# Side-chain changes in a minibinder against Arthrobacter lipoprotein LpqN

The starting design is a helical, 71-residue minibinder that lays its fourth helix across a β-sheet of the target, lipoprotein LpqN from Arthrobacter.

Starting design: MSDDAAEWLAGLPDPRTLTAEEAQRVVERIERIIADPETRGQRANLALVVNLLIGYRDNLRAAREEEEARR

Target: MAGWVTRTIRPPLEVAVRAPAGWERVDVEHTELVLALAGMPAGVFRPSFVVVSYFSEEPLPQIALRAAEEAQQEYEDPLLISSEYLEHFGRAGRRIEFTYRIGETTVFVRRWILKLESRCLDVIASSTVGQVPLVRGAFDAMFSSLAWESAAA

Predicted complex (target, then binder):
Amino acid sequence: MAGWVTRTIRPPLEVAVRAPAGWERVDVEHTELVLALAGMPAGVFRPSFVVVSYFSEEPLPQIALRAAEEAQQEYEDPLLISSEYLEHFGRAGRRIEFTYRIGETTVFVRRWILKLESRCLDVIASSTVGQVPLVRGAFDAMFSSLAWESAAA
Amino acid sequence: MSDDAAEWLAGLPDPRTLTAEEAQRVVERIERIIADPETRGQRANLALVVNLLIGYRDNLRAAREEEEARR
């Protein structure tokens, strides 16, 4: 295919997450999976669980550092809470927590970055700080259920 | 993601203050940012940008409903 030569061609990644009751899939281009809490009133921040992947050859500590630096540069009133090592199904990763502000709303982010072979699987769970008690268990359950498989192109 | 896109995202207004037309323009620009290959290769920003898209889409719907109700 002329013009299609492999500039970004990579094997697809298949991702599975067990969605708790009340959560629905949202279709967004260029994501592996997006789940958001259904039934939120109009104008209320809607908690979400977003899974994306990207290619990276960087070591995990550098990826986590850059993620924290980008949050400081790109968000209003960013506050880094933690960056901790984890393992999930034998893959090394980091859990990064931070808050930021959008308008008068303070958003809490729990982010997991898992280092696969030549990719990172990047998972961002977001809610307002006030919603954290409501959604904390669901986010933990969704991440615990996260599985993946590299499918043949 | 370009520096311009990152600065614009950092300065986004409270979605509840937007008219439907303003919210539509914000949604369209966020969609263009997600589609940009530079953003998709930048990784750490993509998931946040997706979360912002969801929020502004919800507010666009709410703003349209409010404007229809006032007519």
């Amino acid at each position: 295919m002329a013009g299609w030569v492999t500039r970004t061609i990579r094997p697809p990644l298949e991702v599975a997450v067990r969605a708790p009751a009340g959560w629905e899939r949202v279709d967004v281009e260029h994501t592996e999976l997006v789940l958001a809490l259904a039934g939120m009133p109009a104008g209320v921040f809607r908690p979400s669980f977003v899974v994306v992947s990207y290619f990276s050859e960087e070591p995990l500590p550098q990826i986590a550092l850059r993620a924290a630096e980008e949050a400081q540069q790109e968000y209003e009133d960013p506050l880094l809470i933690s960056s901790e090592y984890l393992e999930h199904f034998g893959r090394a990763g980091r859990r990064i927590e931070f808050t930021y502000r959008i308008g008068e709303t303070t958003v809490f982010v729990r982010r997991w970055i898992l280092k696969l072979e030549s990719r990172c699987l990047d998972v961002i769970a977001s809610s307002t700080v006030g919603q954290v008690p409501l959604v904390r268990g669901a986010f933990d359950a969704m991440f615990s259920s996260l599985a993946w498989e590299s499918a043949a192109a | 993601m370009s520096d311009d896109a990152a600065e614009w995202l950092a300065g986004l207004p409270d979605p509840r203050t937007l008219t439907a037309e303003e919210a539509q323009r914000v949604v369209e620009r966020i969609e263009r940012i997600i589609a940009d290959p530079e953003t998709r290769g930048q990784r750490a920003n993509l998931a946040l940008v997706v979360n912002l898209l969801i929020g502004y889409r919800d507010n666009l719907r709410a703003a349209r409903e409010e404007e229809e109700a006032r007519r």

Binder Leu46, Ala47 and Val50 meet a hydrophobic patch that includes target Val28, Val50, Val52 and Ile124. Polar contacts flank it: binder Asn45 hydrogen-bonds to target Glu74, and binder Asp58 forms a salt bridge with target Arg46. All structures here are predicted, and every outcome is computed from them rather than measured.

## Candidate 1: Ala47→Met

Binder Ala47 rests against target Ile124. Putting methionine here in the starting design is predicted to be severely damaging. No reliable binding pose emerges, possibly because this arrangement leaves too little room for the longer side chain.

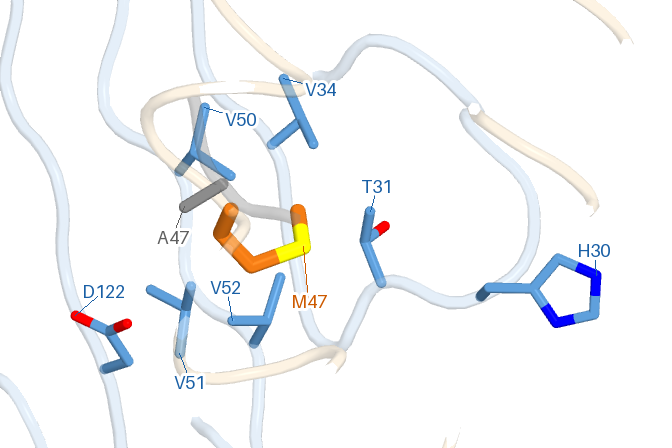
Ala47→Met overlaid on the earlier pose near target Val50 and Val52, with the old side chain gray, the new one orange and target residues blue. The close-ups each come from a single predicted structure, whose polar contacts are dashed; the discussion ignores those that don't recur across predictions.

## Candidate 2: Val50→Lys

Binder Val50 sits among target Val28, Thr31 and Val50. Lysine is predicted to be highly damaging, and the binder cannot be placed with confidence. Burying a charge against this largely nonpolar patch is the likely cost.

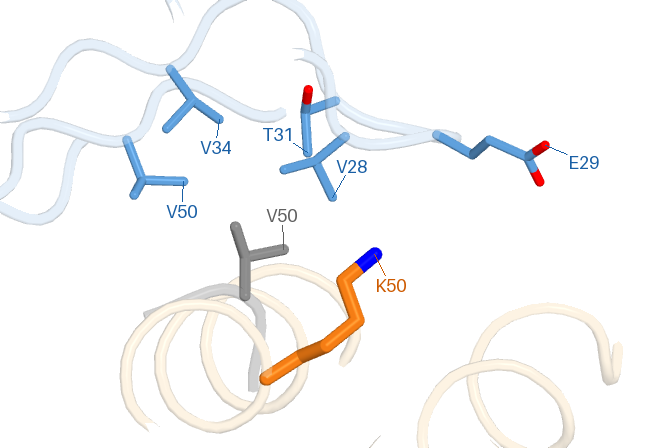
Val50→Lys overlaid on the earlier pose, beside target Val28, Thr31 and Val50.

## Candidate 3: Gln42→Asn + Asn51→Ile

Binder Gln42, in the loop before the fourth helix, has no consistent partner, while Asn51 hydrogen-bonds to target Ser48. The pair is predicted to be advantageous and becomes the running best.

Asn42 now meets target Glu70, and Ile51 leans on target Phe45. Binder Ala44 and Asn45 also settle against the target helix carrying Glu74. A snugger loop or added hydrophobic contact could be responsible, but neither change is tested alone.

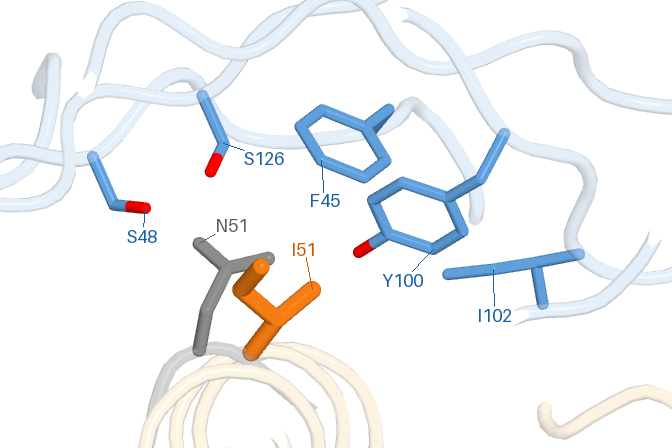
Asn51→Ile with target Phe45, Ser48 and Tyr100.

## Candidate 4: Ile54→Glu

Binder Ile54 lies against target Arg46. Glutamate is predicted to be very damaging, leaving no dependable pose. Although an acid beside arginine looks attractive, isoleucine probably supplies nonpolar packing that a carboxylate cannot replace.

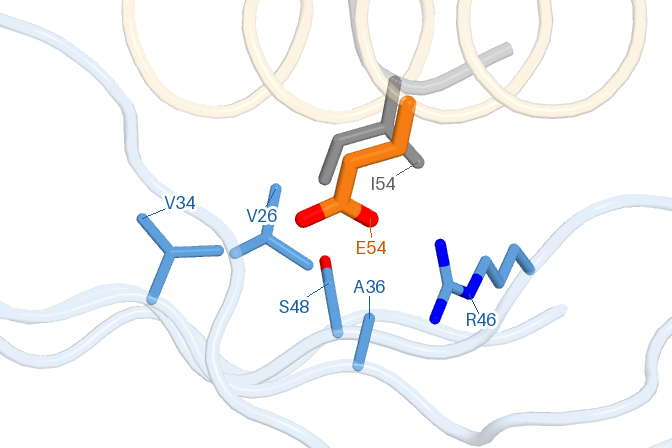
Ile54→Glu near target Val34, Arg46 and Ser48.

## Candidate 5: Arg43→Met

At the start of the fourth helix, binder Arg43 touches target Tyr54. Methionine is predicted to be strongly advantageous, and it joins Asn42 and Ile51 in the running best.

Met43 keeps the Tyr54 contact and extends across target Val52, Arg111, Asp122 and Ile124, although binder Ile34 loses touch with target His30. A flexible, neutral chain plausibly fits this partly hydrophobic pocket while removing a positive charge near Arg111.

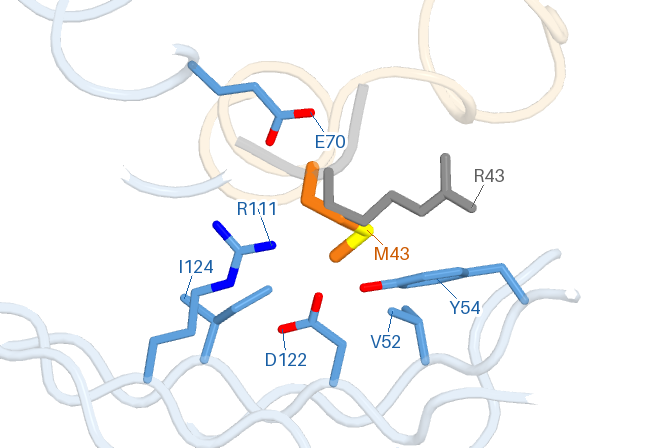
Arg43→Met among target Val52, Tyr54, Arg111, Asp122 and Ile124.

## Candidate 6: Ala35→Tyr + Leu48→Lys

Binder Ala35, on the second helix, contacts target His30, and Leu48 contacts target Ile102. Together the changes are predicted to be severely damaging.

Tyr35 stays on His30, while Lys48 lies along target Tyr75 and hydrogen-bonds to the Glu74 backbone. That bond may not repay the cost of partly burying lysine, though the bulky tyrosine could also contribute.

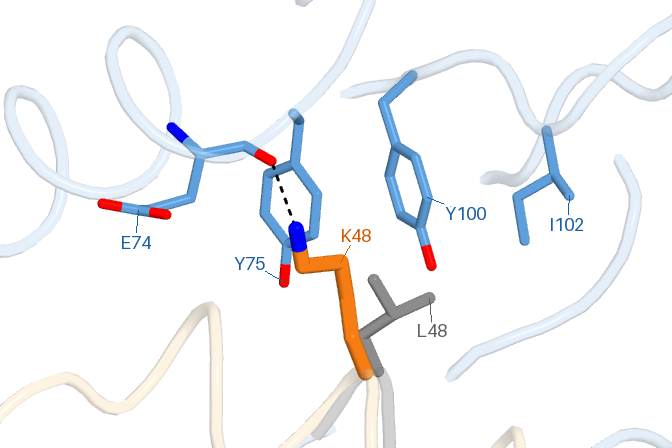
Leu48→Lys beside target Glu74, Tyr75, Tyr100 and Ile102.

## Candidate 7: Val50→Arg

In the running best, binder Val50 touches target Val28. Arginine is predicted to be highly damaging, with no convincing pose. As with lysine, a long, charged chain seems ill suited to this valine-rich surface.

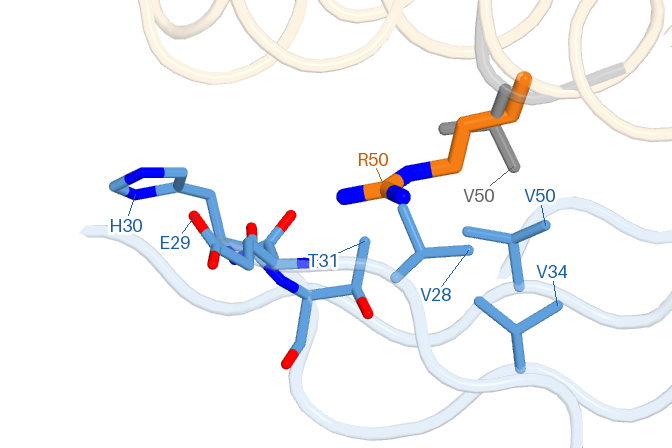
Val50→Arg overlaid on the earlier pose, near target Val28, Glu29 and Val50.

## Candidate 8: Met43→Phe + Leu48→Ile

Binder Met43 fills the pocket around target Val52 and Tyr54, while Leu48 meets target Ile102. This combination is predicted to be damaging.

Phe43 retains target Val52, Arg111 and Ile124 but loses Tyr54 and Asp122, and Ile48 shifts to target Tyr75 and Tyr100. Both replacements are hydrophobic, so shape probably matters: a rigid ring or a β-branched chain may fit less well.

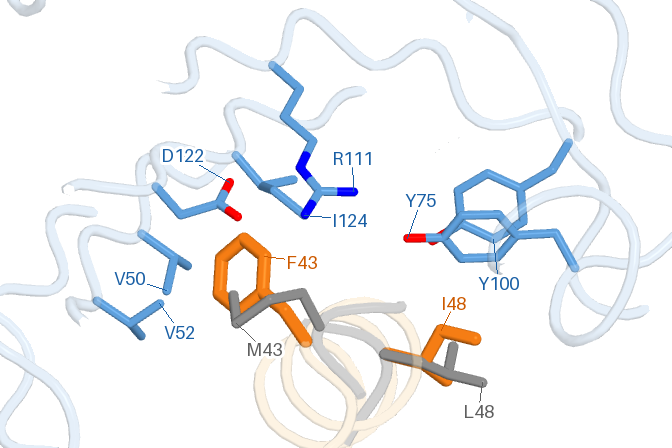
Met43→Phe + Leu48→Ile with target Val52, Tyr75, Tyr100 and Arg111.

## Candidate 9: Leu46→Met + Asp58→Ser

Binder Leu46 only grazes target Val52, and Asp58 pairs with target Arg46. The changes are predicted to be tolerated, with essentially no difference, so the running best stands.

Met46 reaches target His30, and Ser58 hydrogen-bonds to Arg46. The salt bridge appears replaceable here, although a gain at one position could mask a loss at the other.

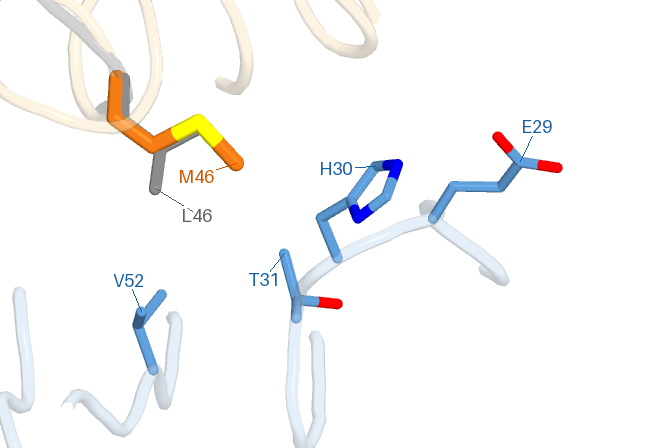
Leu46→Met near target His30, Thr31 and Val52.

## Candidate 10: Arg40→Gln + Ile54→Thr

Binder Arg40, on the third helix, leans on target His30, and Ile54 on target Arg46. Replacing both is predicted to be very damaging, and no trustworthy pose results. Reduced nonpolar bulk at 54 would fit the glutamate result, but losing Arg40 may matter too.

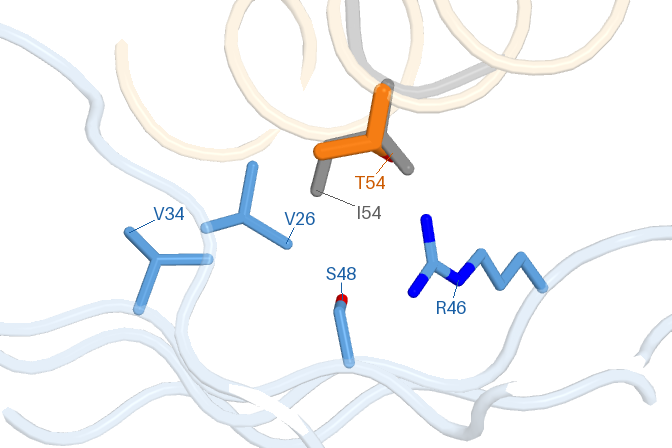
Ile54→Thr beside target Val34, Arg46 and Ser48.

## Candidate 11: Arg40→Ser + Val50→Asn

Binder Arg40 and Val50 touch the same target loop, at His30 and Val28 respectively. This pair is predicted to be severely damaging. Without a reliable pose, the new contacts are unknown. Asparagine may be too polar for the valine patch, and serine too short to reach His30.

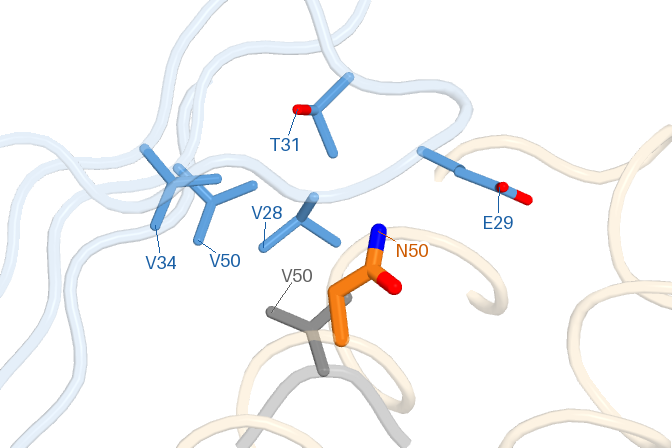
Val50→Asn with target Val28, Thr31 and Val50.

## Candidate 12: Asn42→Gln + Asn45→Tyr

Both binder asparagines hydrogen-bond to target Glu74, and Asn42 also touches Glu70. Exchanging them is predicted to be highly damaging.

Tyr45 still bonds to Glu74, but Gln42 has no lasting contact, as in the starting design. The shorter amide may suit this loop better, though the effect of tyrosine's bulk cannot be separated out.

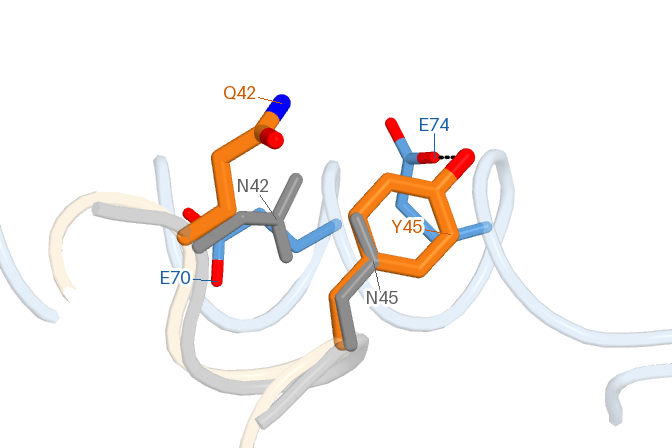
Asn42→Gln + Asn45→Tyr beside target Glu70 and Glu74.

## Candidate 13: Met43→Asn

Binder Met43 spans target Val52, Tyr54, Arg111, Asp122 and Ile124. Asparagine here is predicted to be damaging.

It gains a hydrogen bond to Asp122 and keeps Val52 and Tyr54, but no longer reaches Arg111 or Ile124. The polar bond apparently fails to make up for methionine's broader packing.

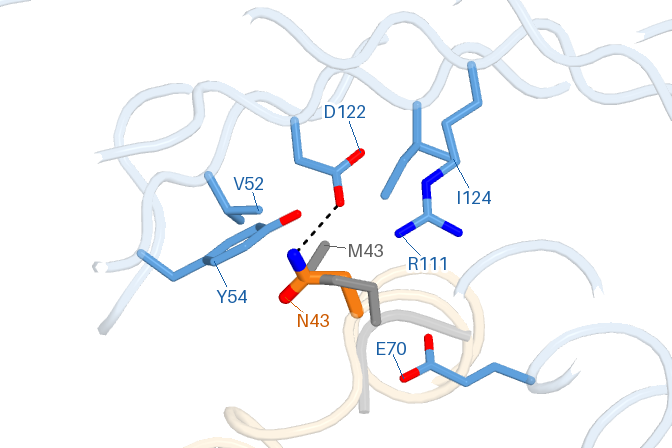
Met43→Asn among target Val52, Tyr54 and Asp122.

## Candidate 14: Ala35→Val + Ile51→Thr

Binder Ala35 touches target His30, and Ile51 touches target Phe45. The double change is predicted to be very damaging.

Both new residues keep those partners, so their own contacts do not explain the result. Elsewhere, binder Asn42 loses its bond to target Glu74 and Ala44 loses packing against Glu70 and Glu74, suggesting a shift in how the binder sits.

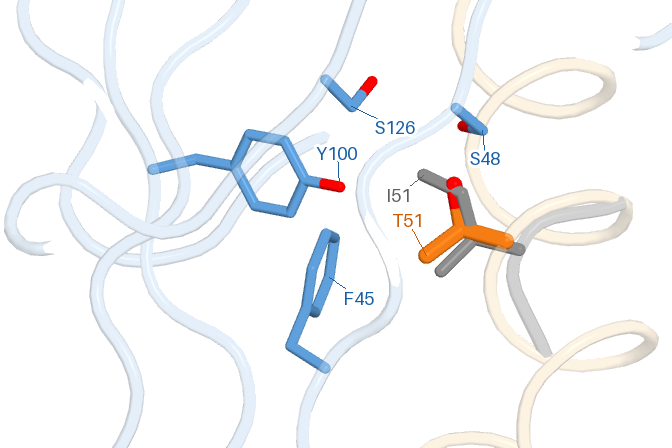
Ile51→Thr near target Phe45, Ser48 and Ser126.

## Candidate 15: Ala47→Met + Ile51→Asn

Binder Ala47 sits on target Ile124, and Ile51 on target Phe45. These changes are predicted to be advantageous, and both enter the running best.

Met47 reaches target Val50 as well as Ile124. The restored Asn51 recovers its hydrogen bond to target Ser48 while keeping Phe45. Candidate 1 also had Met47 and Asn51, and differs only at positions 42 and 43. Perhaps Asn42, Met43 or both seat the helix so that methionine now fits.

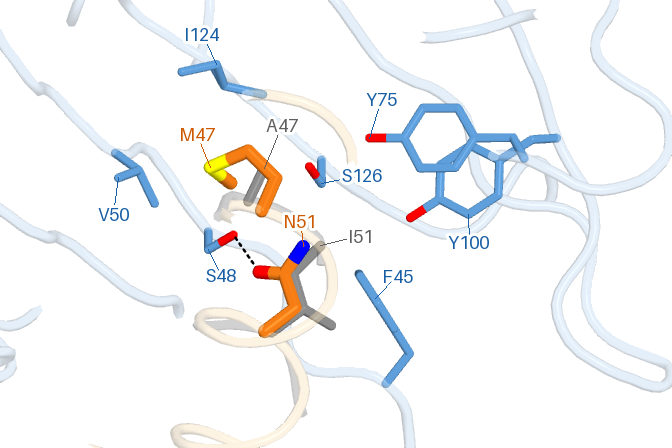
Ala47→Met + Ile51→Asn with target Phe45, Ser48, Val50 and Ile124.

## Candidate 16: Asn51→Thr + Ile54→Met

Binder Asn51 engages target Phe45 and Ser48, while Ile54 rests on target Arg46. The substitution of both is predicted to be damaging.

Thr51 keeps Phe45 but lacks the Ser48 hydrogen bond, and Met54 contacts Ser48 in place of Arg46. Either lost interaction could account for the decline.

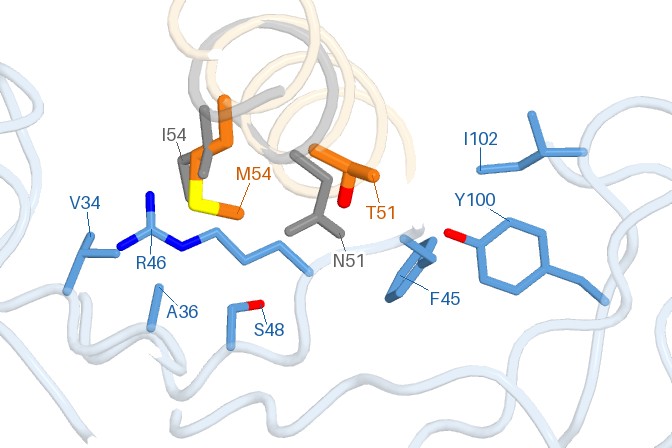
Asn51→Thr + Ile54→Met near target Phe45, Arg46 and Ser48.

## Candidate 17: Asn42→Glu + Asn51→Arg

Binder Asn42 lies against target Glu70 and Glu74, and Asn51 meets target Phe45 and Ser48. Introducing these charges is predicted to be severely damaging.

Glu42 sits close to both target glutamates, making repulsion a likely cause. Arg51 touches target Phe45 and Ile102 but gives up the Ser48 bond, which may add to the cost.

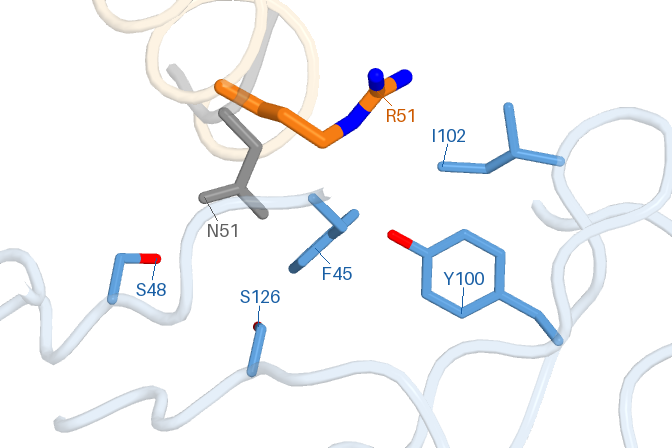
Asn51→Arg beside target Phe45, Ser48 and Ile102.

## Candidate 18: Arg40→Ile

Binder Arg40 lies against target His30 and hydrogen-bonds to its backbone. Isoleucine is predicted to be damaging. It finds no stable partner, which suggests that arginine's reach and hydrogen-bonding tip help hold this edge of the interface.

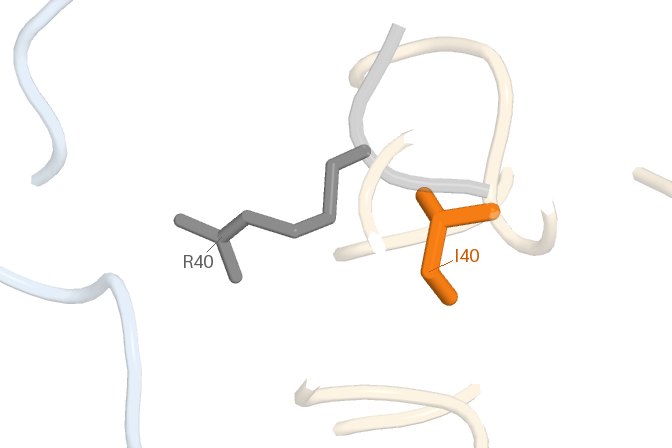
Arg40→Ile with the old binder overlaid on the new pose and no target residue near enough to draw.

## Candidate 19: Asn42→Glu + Met43→Ile

Binder Asn42 contacts target Glu70 and Glu74, while Met43 nestles against target Val52, Tyr54 and Arg111. Changing both is predicted to be highly damaging.

Glu42 again faces like charges, and Ile43 keeps Tyr54 and Arg111 but loses Val52. Binder Asn45 also loses its bond to Glu74. Repulsion and poorer pocket filling may both contribute.

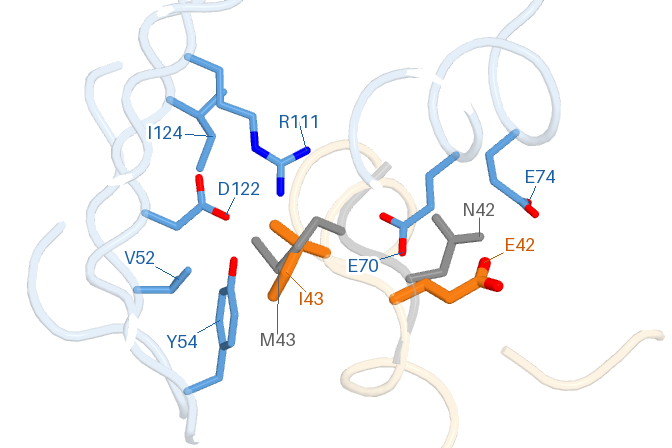
Asn42→Glu + Met43→Ile with target Tyr54, Glu70, Glu74 and Arg111.

## The final design

Candidate 15 is the overall best, with a predicted interface far better than the starting one. It carries Gln42→Asn + Arg43→Met + Ala47→Met, and position 51 is back to its original asparagine.

Final sequence: MSDDAAEWLAGLPDPRTLTAEEAQRVVERIERIIADPETRGNMANLMLVVNLLIGYRDNLRAAREEEEARR

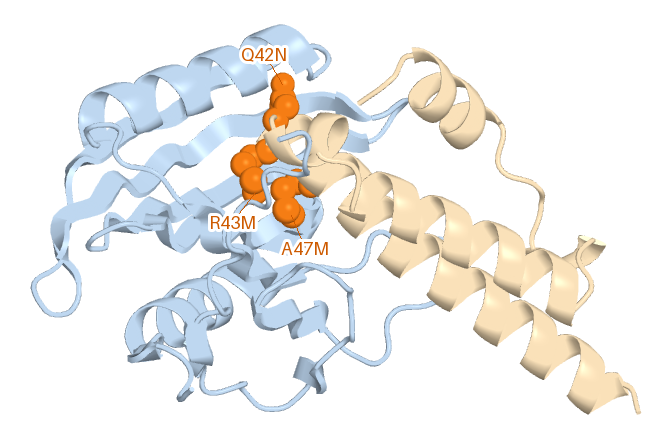
The final complex, with the target pale blue, the binder pale orange and side chains that differ from the start as orange spheres.

## What LpqN wants from a binder

The predictions favor a helix that presents a hydrophobic face to the target's sheet. Methionine does best among the residues tried at binder position 43. It also appears to suit position 47, but only in the design that has Asn42 and Met43. Binder Val50, Leu48 and Ile54 complete that face.

Around it, the predictions favor short, neutral amides: binder Asn42 and Asn45 at target Glu74, and Asn51 at target Ser48. Binder Arg40 supplies a long polar reach to target His30, while positions 46 and 58 seem more forgiving.

The clearest things to avoid are a positive charge at binder position 50 and an acid at 54. Lysine at 48, glutamate at 42 and larger residues at 35 also look unfavorable, although that evidence comes only from paired changes.